Biochemist: The target is a thioredoxin family protein from a Thermoleophilia bacterium.

Target sequence: MTSLAPTHTSAPTHTSTETRTATPLLLLFGSKTSGQARRLDGFVAHVVQRRHNHGTFRYRIVDIEDRPDLFDRFHVTDVPTLLVIDDGRVQGRLVGFHQPKAVEELLTPWLH

Starting minibinder: SFKQEAQEFKRIYEDLARDFKSIMENLDGETQAKLADVLERTNVLLFNIEDFVEEDEAELSKATLELAQLLIKLSKELIAAIKAAMAQ

Computed backbone of the complex, before any changes:
Amino acid sequence: MTSLAPTHTSAPTHTSTETRTATPLLLLFGSKTSGQARRLDGFVAHVVQRRHNHGTFRYRIVDIEDRPDLFDRFHVTDVPTLLVIDDGRVQGRLVGFHQPKAVEELLTPWLH
Amino acid sequence: SFKQEAQEFKRIYEDLARDFKSIMENLDGETQAKLADVLERTNVLLFNIEDFVEEDEAELSKATLELAQLLIKLSKELIAAIKAAMAQ
């Protein structure tokens, strides 16, 4: 008798394609030369890991030297800045350097 | 190629954002907010398409591409309709 446990998703009404486009997106706008951006990146990783949310978000870092056009498109003027994007909209924004508590508060609506 | 299509959509989005900026101050606040929302959703979708191009074109759904094209088309039509109304 062969038993394969199905992989559970938090959105049983979604297909795999819709699941990828429905996944909340975290954008960290930063710079390779910014220590504050590196620290905030570490805080994001820590908050997600501690809350056992490794698959909850798509996470991308936008470097000002690589993609200054994305800074313009998302109206980001400060490094670092963290955006939470869901349902096709920017749902929250953390401008400048903040401690892990502020990161956790920003992400709490999506954390399990 | 899908990459070329994504670059074309980026250019069209940039033109639409500039057109929106040119008429924004002549709109009532509710209309302004609705257009800004459409442009924000289009920008996010464009980012997702660009990100998917970098990862793997073979995994990008036809539905995602069609949605991007539809949103761009609707944004252009809405801006054109508002410009036409303002000329009267």
């Amino acid at each position: 008798m062969t038993s394969l446990a199905p992989t559970h998703t938090s959105a049983p009404t979604h297909t795999s394609t819709e699941t990828r486009t429905a996944t909340p997106l975290l954008l960290l706008f930063g710079s390779k030369t910014s220590g504050q951006a590196r620290r905030l990146d570490g805080f994001v990783a820590h908050v997600v890991q501690r809350r056992h949310n490794h698959g909850t978000f798509r996470y991308r870092i936008v470097d000002i030297e690589d993609r200054p056009d994305l800074f313009d498109r998302f109206h980001v003027t400060d490094v670092p800045t963290l955006l939470v994007i869901d349902d096709g909209r920017v749902q929250g924004r953390l401008v400048g350097f903040h401690q892990p508590k502020a990161v956790e508060e920003l992400l709490t609506p999506w954390l399990h | 190629s899908f990459k070329q299509e994504a670059q074309e959509f980026k250019r069209i989005y940039e033109d639409l954002a500039r057109d929106f900026k040119s008429i924004m101050e002549n709109l009532d606040g509710e209309t302004q907010a609705k257009l800004a929302d459409v442009l924000e959703r289009t920008n996010v979708l464009l980012f997702n398409i660009e990100d998917f191009v970098e990862e793997d074109e073979a995994e990008l759904s036809k539905a995602t591409l069609e949605l991007a094209q539809l949103l761009i088309k609707l944004s252009k039509e809405l801006i054109a309709a508002i410009k036409a109304a303002m000329a009267q």

Structural biologist: Every structure, gain and loss discussed here is computed, not measured.

Biochemist: What does L46M+F47M+E55R do to the starting binder?

Structural biologist: Predicted affinity falls. In binder helix 2, M46 still meets target R73, but M47 loses the contact F47 makes with target L25. R55 gives up a salt bridge to target R60 and lies against R58. Either loss could matter. The start remains the running best.

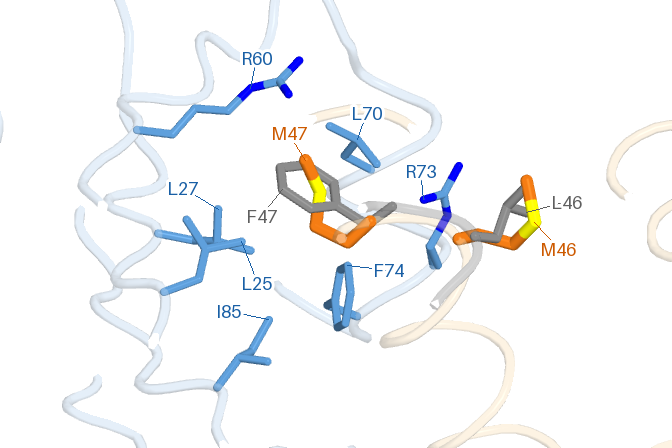
F47M+L46M near target L25, L27, R73 and F74, with old side chains gray, new ones orange and target residues blue. Dashes in these pictures mark polar contacts in a single prediction; the description keeps to bonds found in a majority of the models.

Biochemist: And D37S+D51E?

Structural biologist: This variant is predicted to bind more weakly. Binder E51 keeps the salt bridges to target R58 and R60, whereas S37 loses the one to target R89. That suggests serine is the problem, though neither edit is isolated.

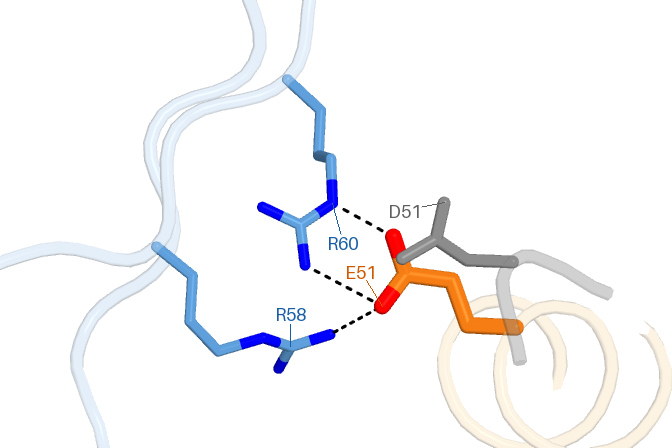
D51E beside target R58 and R60.

Biochemist: What about N43D+L46F+E54D?

Structural biologist: It is predicted to be strongly deleterious. Binder D43 trades hydrogen bonds with target R73 for a salt bridge, F46 loses touch with that arginine, and D54 has no steady partner. The binder also shifts, so blame is hard to assign.

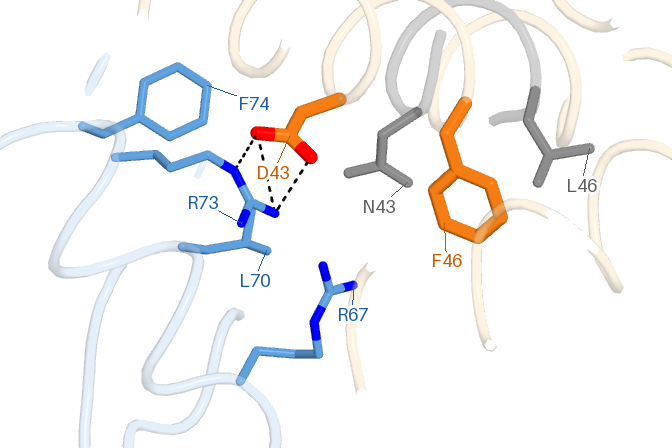
N43D+L46F near target L70, R73 and F74, with the old binder overlaid on the new pose.

Biochemist: How does E40R fare?

Structural biologist: Predicted affinity is far lower, and the variant cannot be placed reliably. Binder E40 rests against target R89 and hydrogen-bonds to the V90 backbone. An arginine there plausibly repels R89.

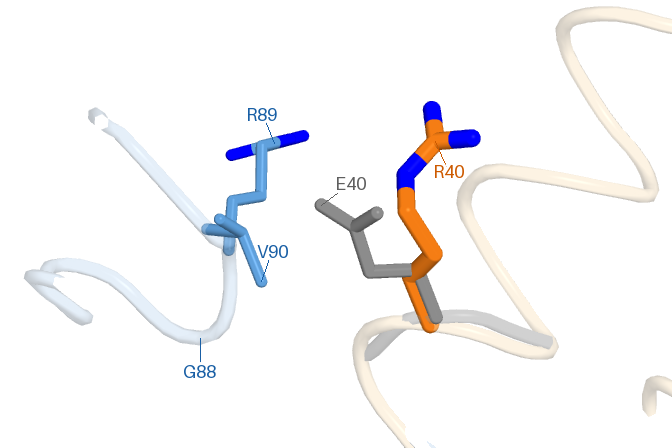
E40R overlaid on the earlier pose, beside target G88, R89 and V90.

Biochemist: And L46Y?

Structural biologist: It is predicted to be harmful. Tyrosine still touches target R73, but the backbone of binder N43 loses its hydrogen bond to R73, and binder K10 loses its salt bridge to target D69. The bulkier ring may disturb its surroundings.

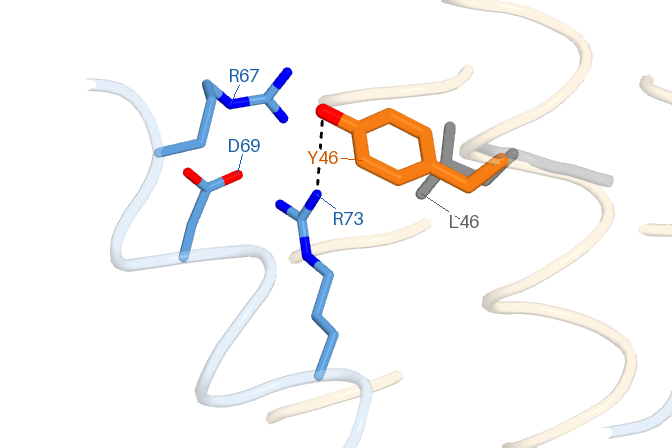
L46Y near target R67, D69 and R73.

Biochemist: What happens with T64L, in helix 3?

Structural biologist: Predicted affinity falls. Binder T64 only grazes target T17 and T21, and leucine finds no lasting contact. The pose shifts and binder N43 loses hydrogen bonds to target R73, so the cost may be indirect.

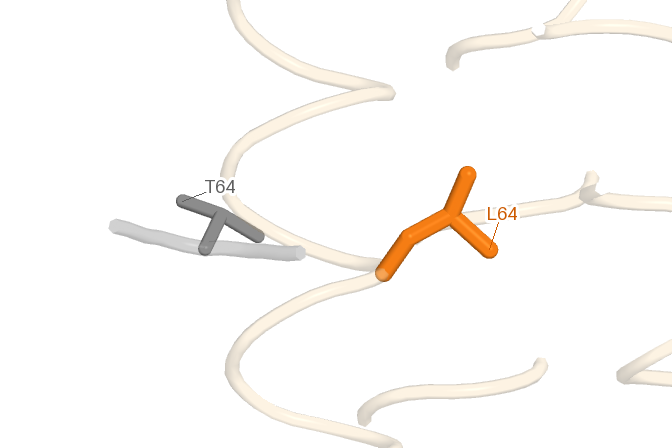
T64L, with the old binder overlaid on the new pose.

Biochemist: What about M24R+D51E?

Structural biologist: Predicted affinity rises, making this the running best. Binder position 24 has no steady target contact before or after. E51 pairs with target R67 instead of R58 and R60, and binder E59 reaches target T19. Since D51E also appears in a losing variant, its own contribution is uncertain.

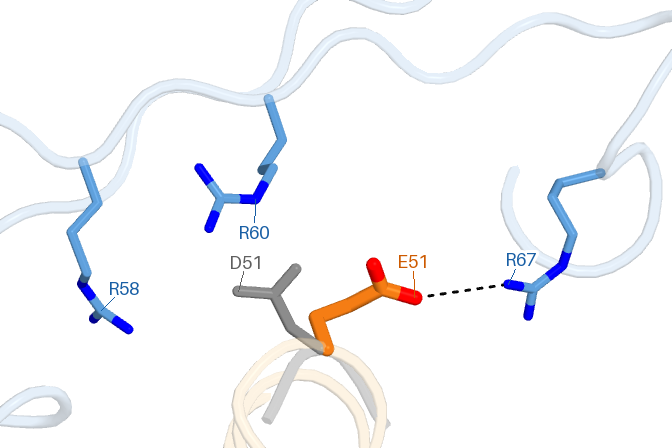
D51E with target R58, R60 and R67.

Biochemist: On that background, what does N48F do?

Structural biologist: It is predicted to be deleterious. Binder N48 hydrogen-bonds to target R58, while phenylalanine leans on target L25 instead. The nonpolar contact apparently fails to repay the lost bond in this setting.

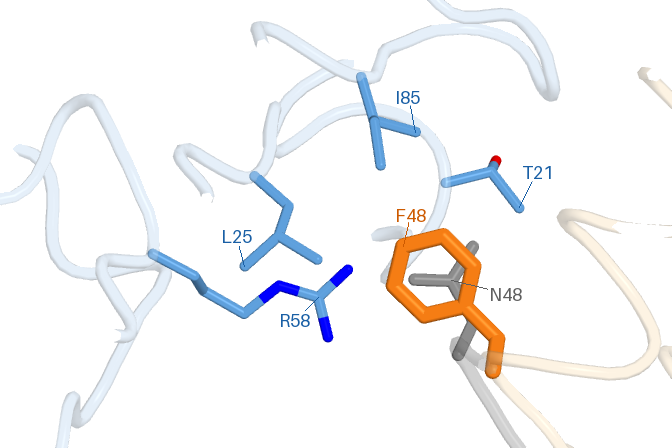
N48F among target T21, L25, R58 and I85.

Biochemist: And V44E?

Structural biologist: The variant is predicted to bind much more weakly, with no trustworthy placement. Binder V44 nestles against target I85 and G88. Burying a larger, charged side chain there is probably costly.

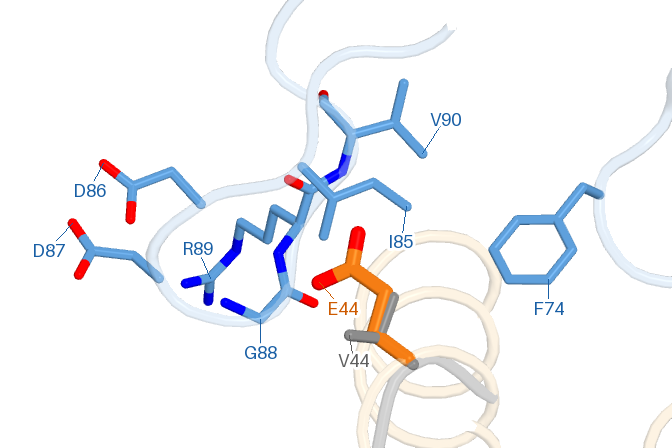
V44E overlaid on the earlier pose, near target F74, I85 and G88.

Biochemist: How does F47Y+N48F+K62P fare?

Structural biologist: It is predicted to be beneficial, and all three edits carry forward. Binder Y47 keeps the aromatic ring against target L25, L27, L70 and F74. F48 exchanges the bond to target R58 for contacts with R20, T21 and L25, while position 62 stays off the interface. The pose shifts, and helix 1 engages: binder E5 pairs with target R20, and binder E8 and F9 meet target T21. N48F alone loses, so the gain seems to need at least one companion edit.

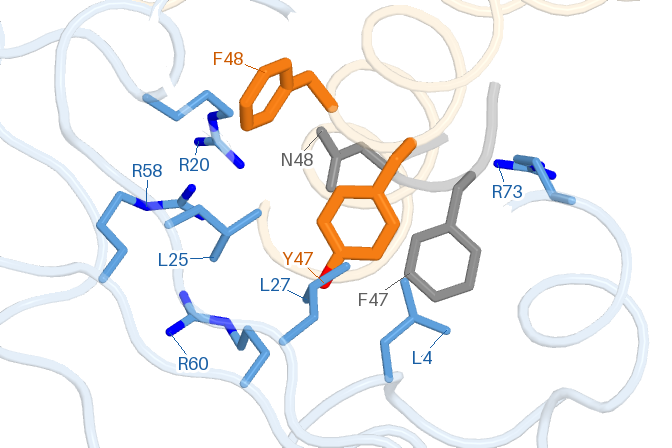
F47Y+N48F near target R20, L25, L27 and R58.

Biochemist: What does Q4E do?

Structural biologist: Predicted affinity is lower. Neither side chain holds the target, yet the pose moves and binder E5, E8 and F9 lose those new contacts. The added charge may unsettle the placement of helix 1.

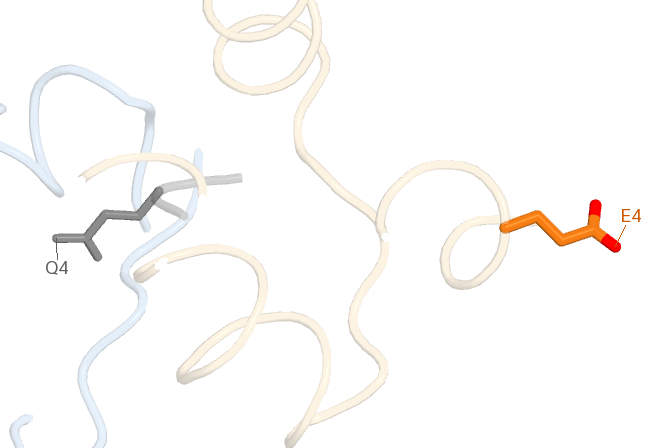
Q4E, with the old binder overlaid on the new pose.

Biochemist: And A63G?

Structural biologist: It is predicted to be harmful. Binder position 63 is off the interface either way, and contact changes elsewhere are mixed. Glycine's flexibility may weaken helix 3.

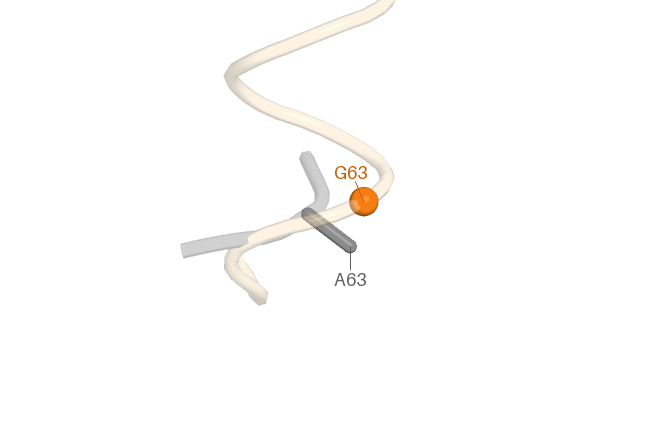
A63G in the binder.

Biochemist: What about E40M?

Structural biologist: Predicted affinity falls. Methionine still touches target V90, but its side chain does not reproduce glutamate's hydrogen bond to that backbone. Together with E40R, this suggests the site prefers a good hydrogen-bond acceptor.

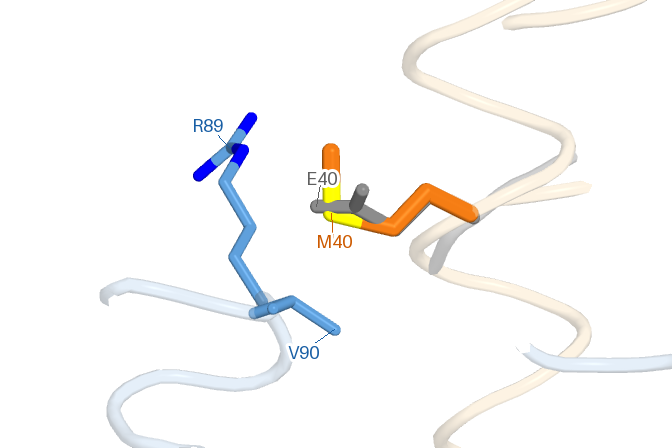
E40M beside target R89 and V90.

Biochemist: What happens with E30D?

Structural biologist: The variant is predicted to bind more tightly and becomes the running best. This binder loop position has no steady target partner with either residue, so the contacts do not explain the gain.

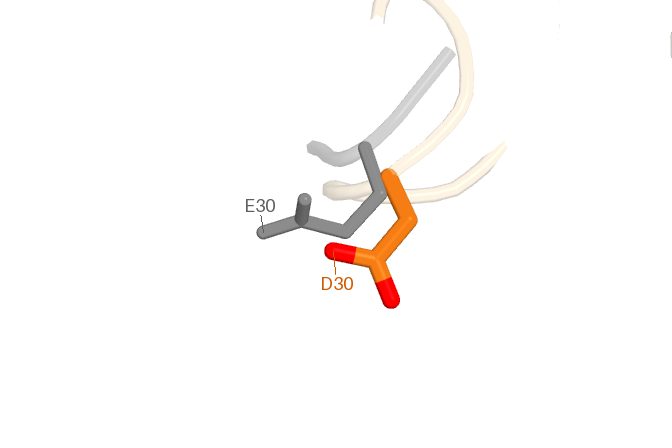
E30D in the binder.

Biochemist: And E5N?

Structural biologist: It is predicted to be deleterious. Binder E5 holds target R20 through a salt bridge and a hydrogen bond to its backbone. The shorter, neutral asparagine keeps only the contact with target T19, and binder F9 and F48 also leave R20. Both charge and reach may matter.

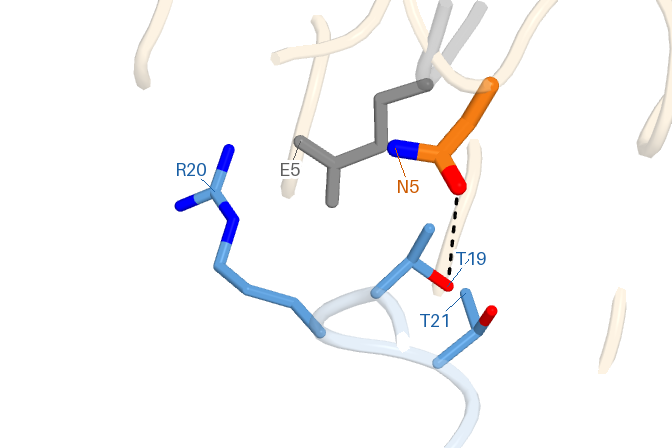
E5N near target T19, R20 and T21.

Biochemist: How does D37Q+N43D fare?

Structural biologist: Predicted affinity falls sharply. Binder Q37 loses the salt bridge to target R89, while D43 rests against target R73 much as asparagine does. Both positions also change in earlier losing variants, but never alone, so their shares are unclear.

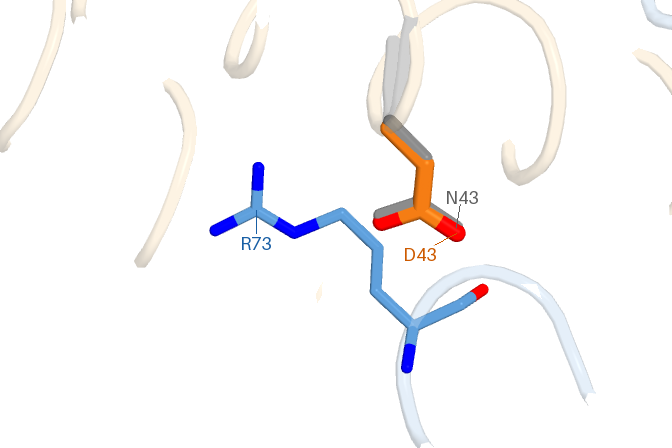
N43D beside target R73.

Biochemist: Which design is best overall?

Structural biologist: The one carrying M24R+E30D+F47Y+N48F+D51E+K62P. Its predicted affinity is far higher than the start's, and its interface is modelled with confidence.

Final sequence: SFKQEAQEFKRIYEDLARDFKSIRENLDGDTQAKLADVLERTNVLLYFIEEFVEEDEAELSPATLELAQLLIKLSKELIAAIKAAMAQ

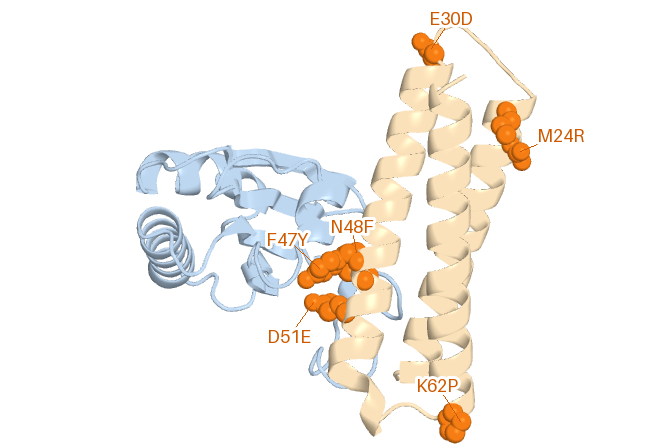
The final complex, with the target pale blue, the binder pale orange and side chains that differ from the start as orange spheres.

Biochemist: So what does this target want from a binder?

Structural biologist: The predictions favor a nonpolar center on helix 2, ringed by acids facing the target's arginines. Compact binder V44 meets target F74, I85 and G88, and aromatic binder Y47 covers target L25, L27, L70 and F74. Binder F48 extends that center, though it is favored only alongside its companion edits.

Around the rim, binder D37 pairs with target R89, E50 with R67 and R73, E51 with R20, R58 and R60, and E55 with R60. Single edits particularly support glutamate at binder position 40, for the target's V90 backbone, and at position 5, for target R20.

The predictions disfavor an acid at binder position 44, arginine at 40, tyrosine at 46 and, less certainly, aspartate at 43 or losing the acid at 37. Even binder positions with little or no target contact, such as 4, 63 and 64, cannot be assumed free to change.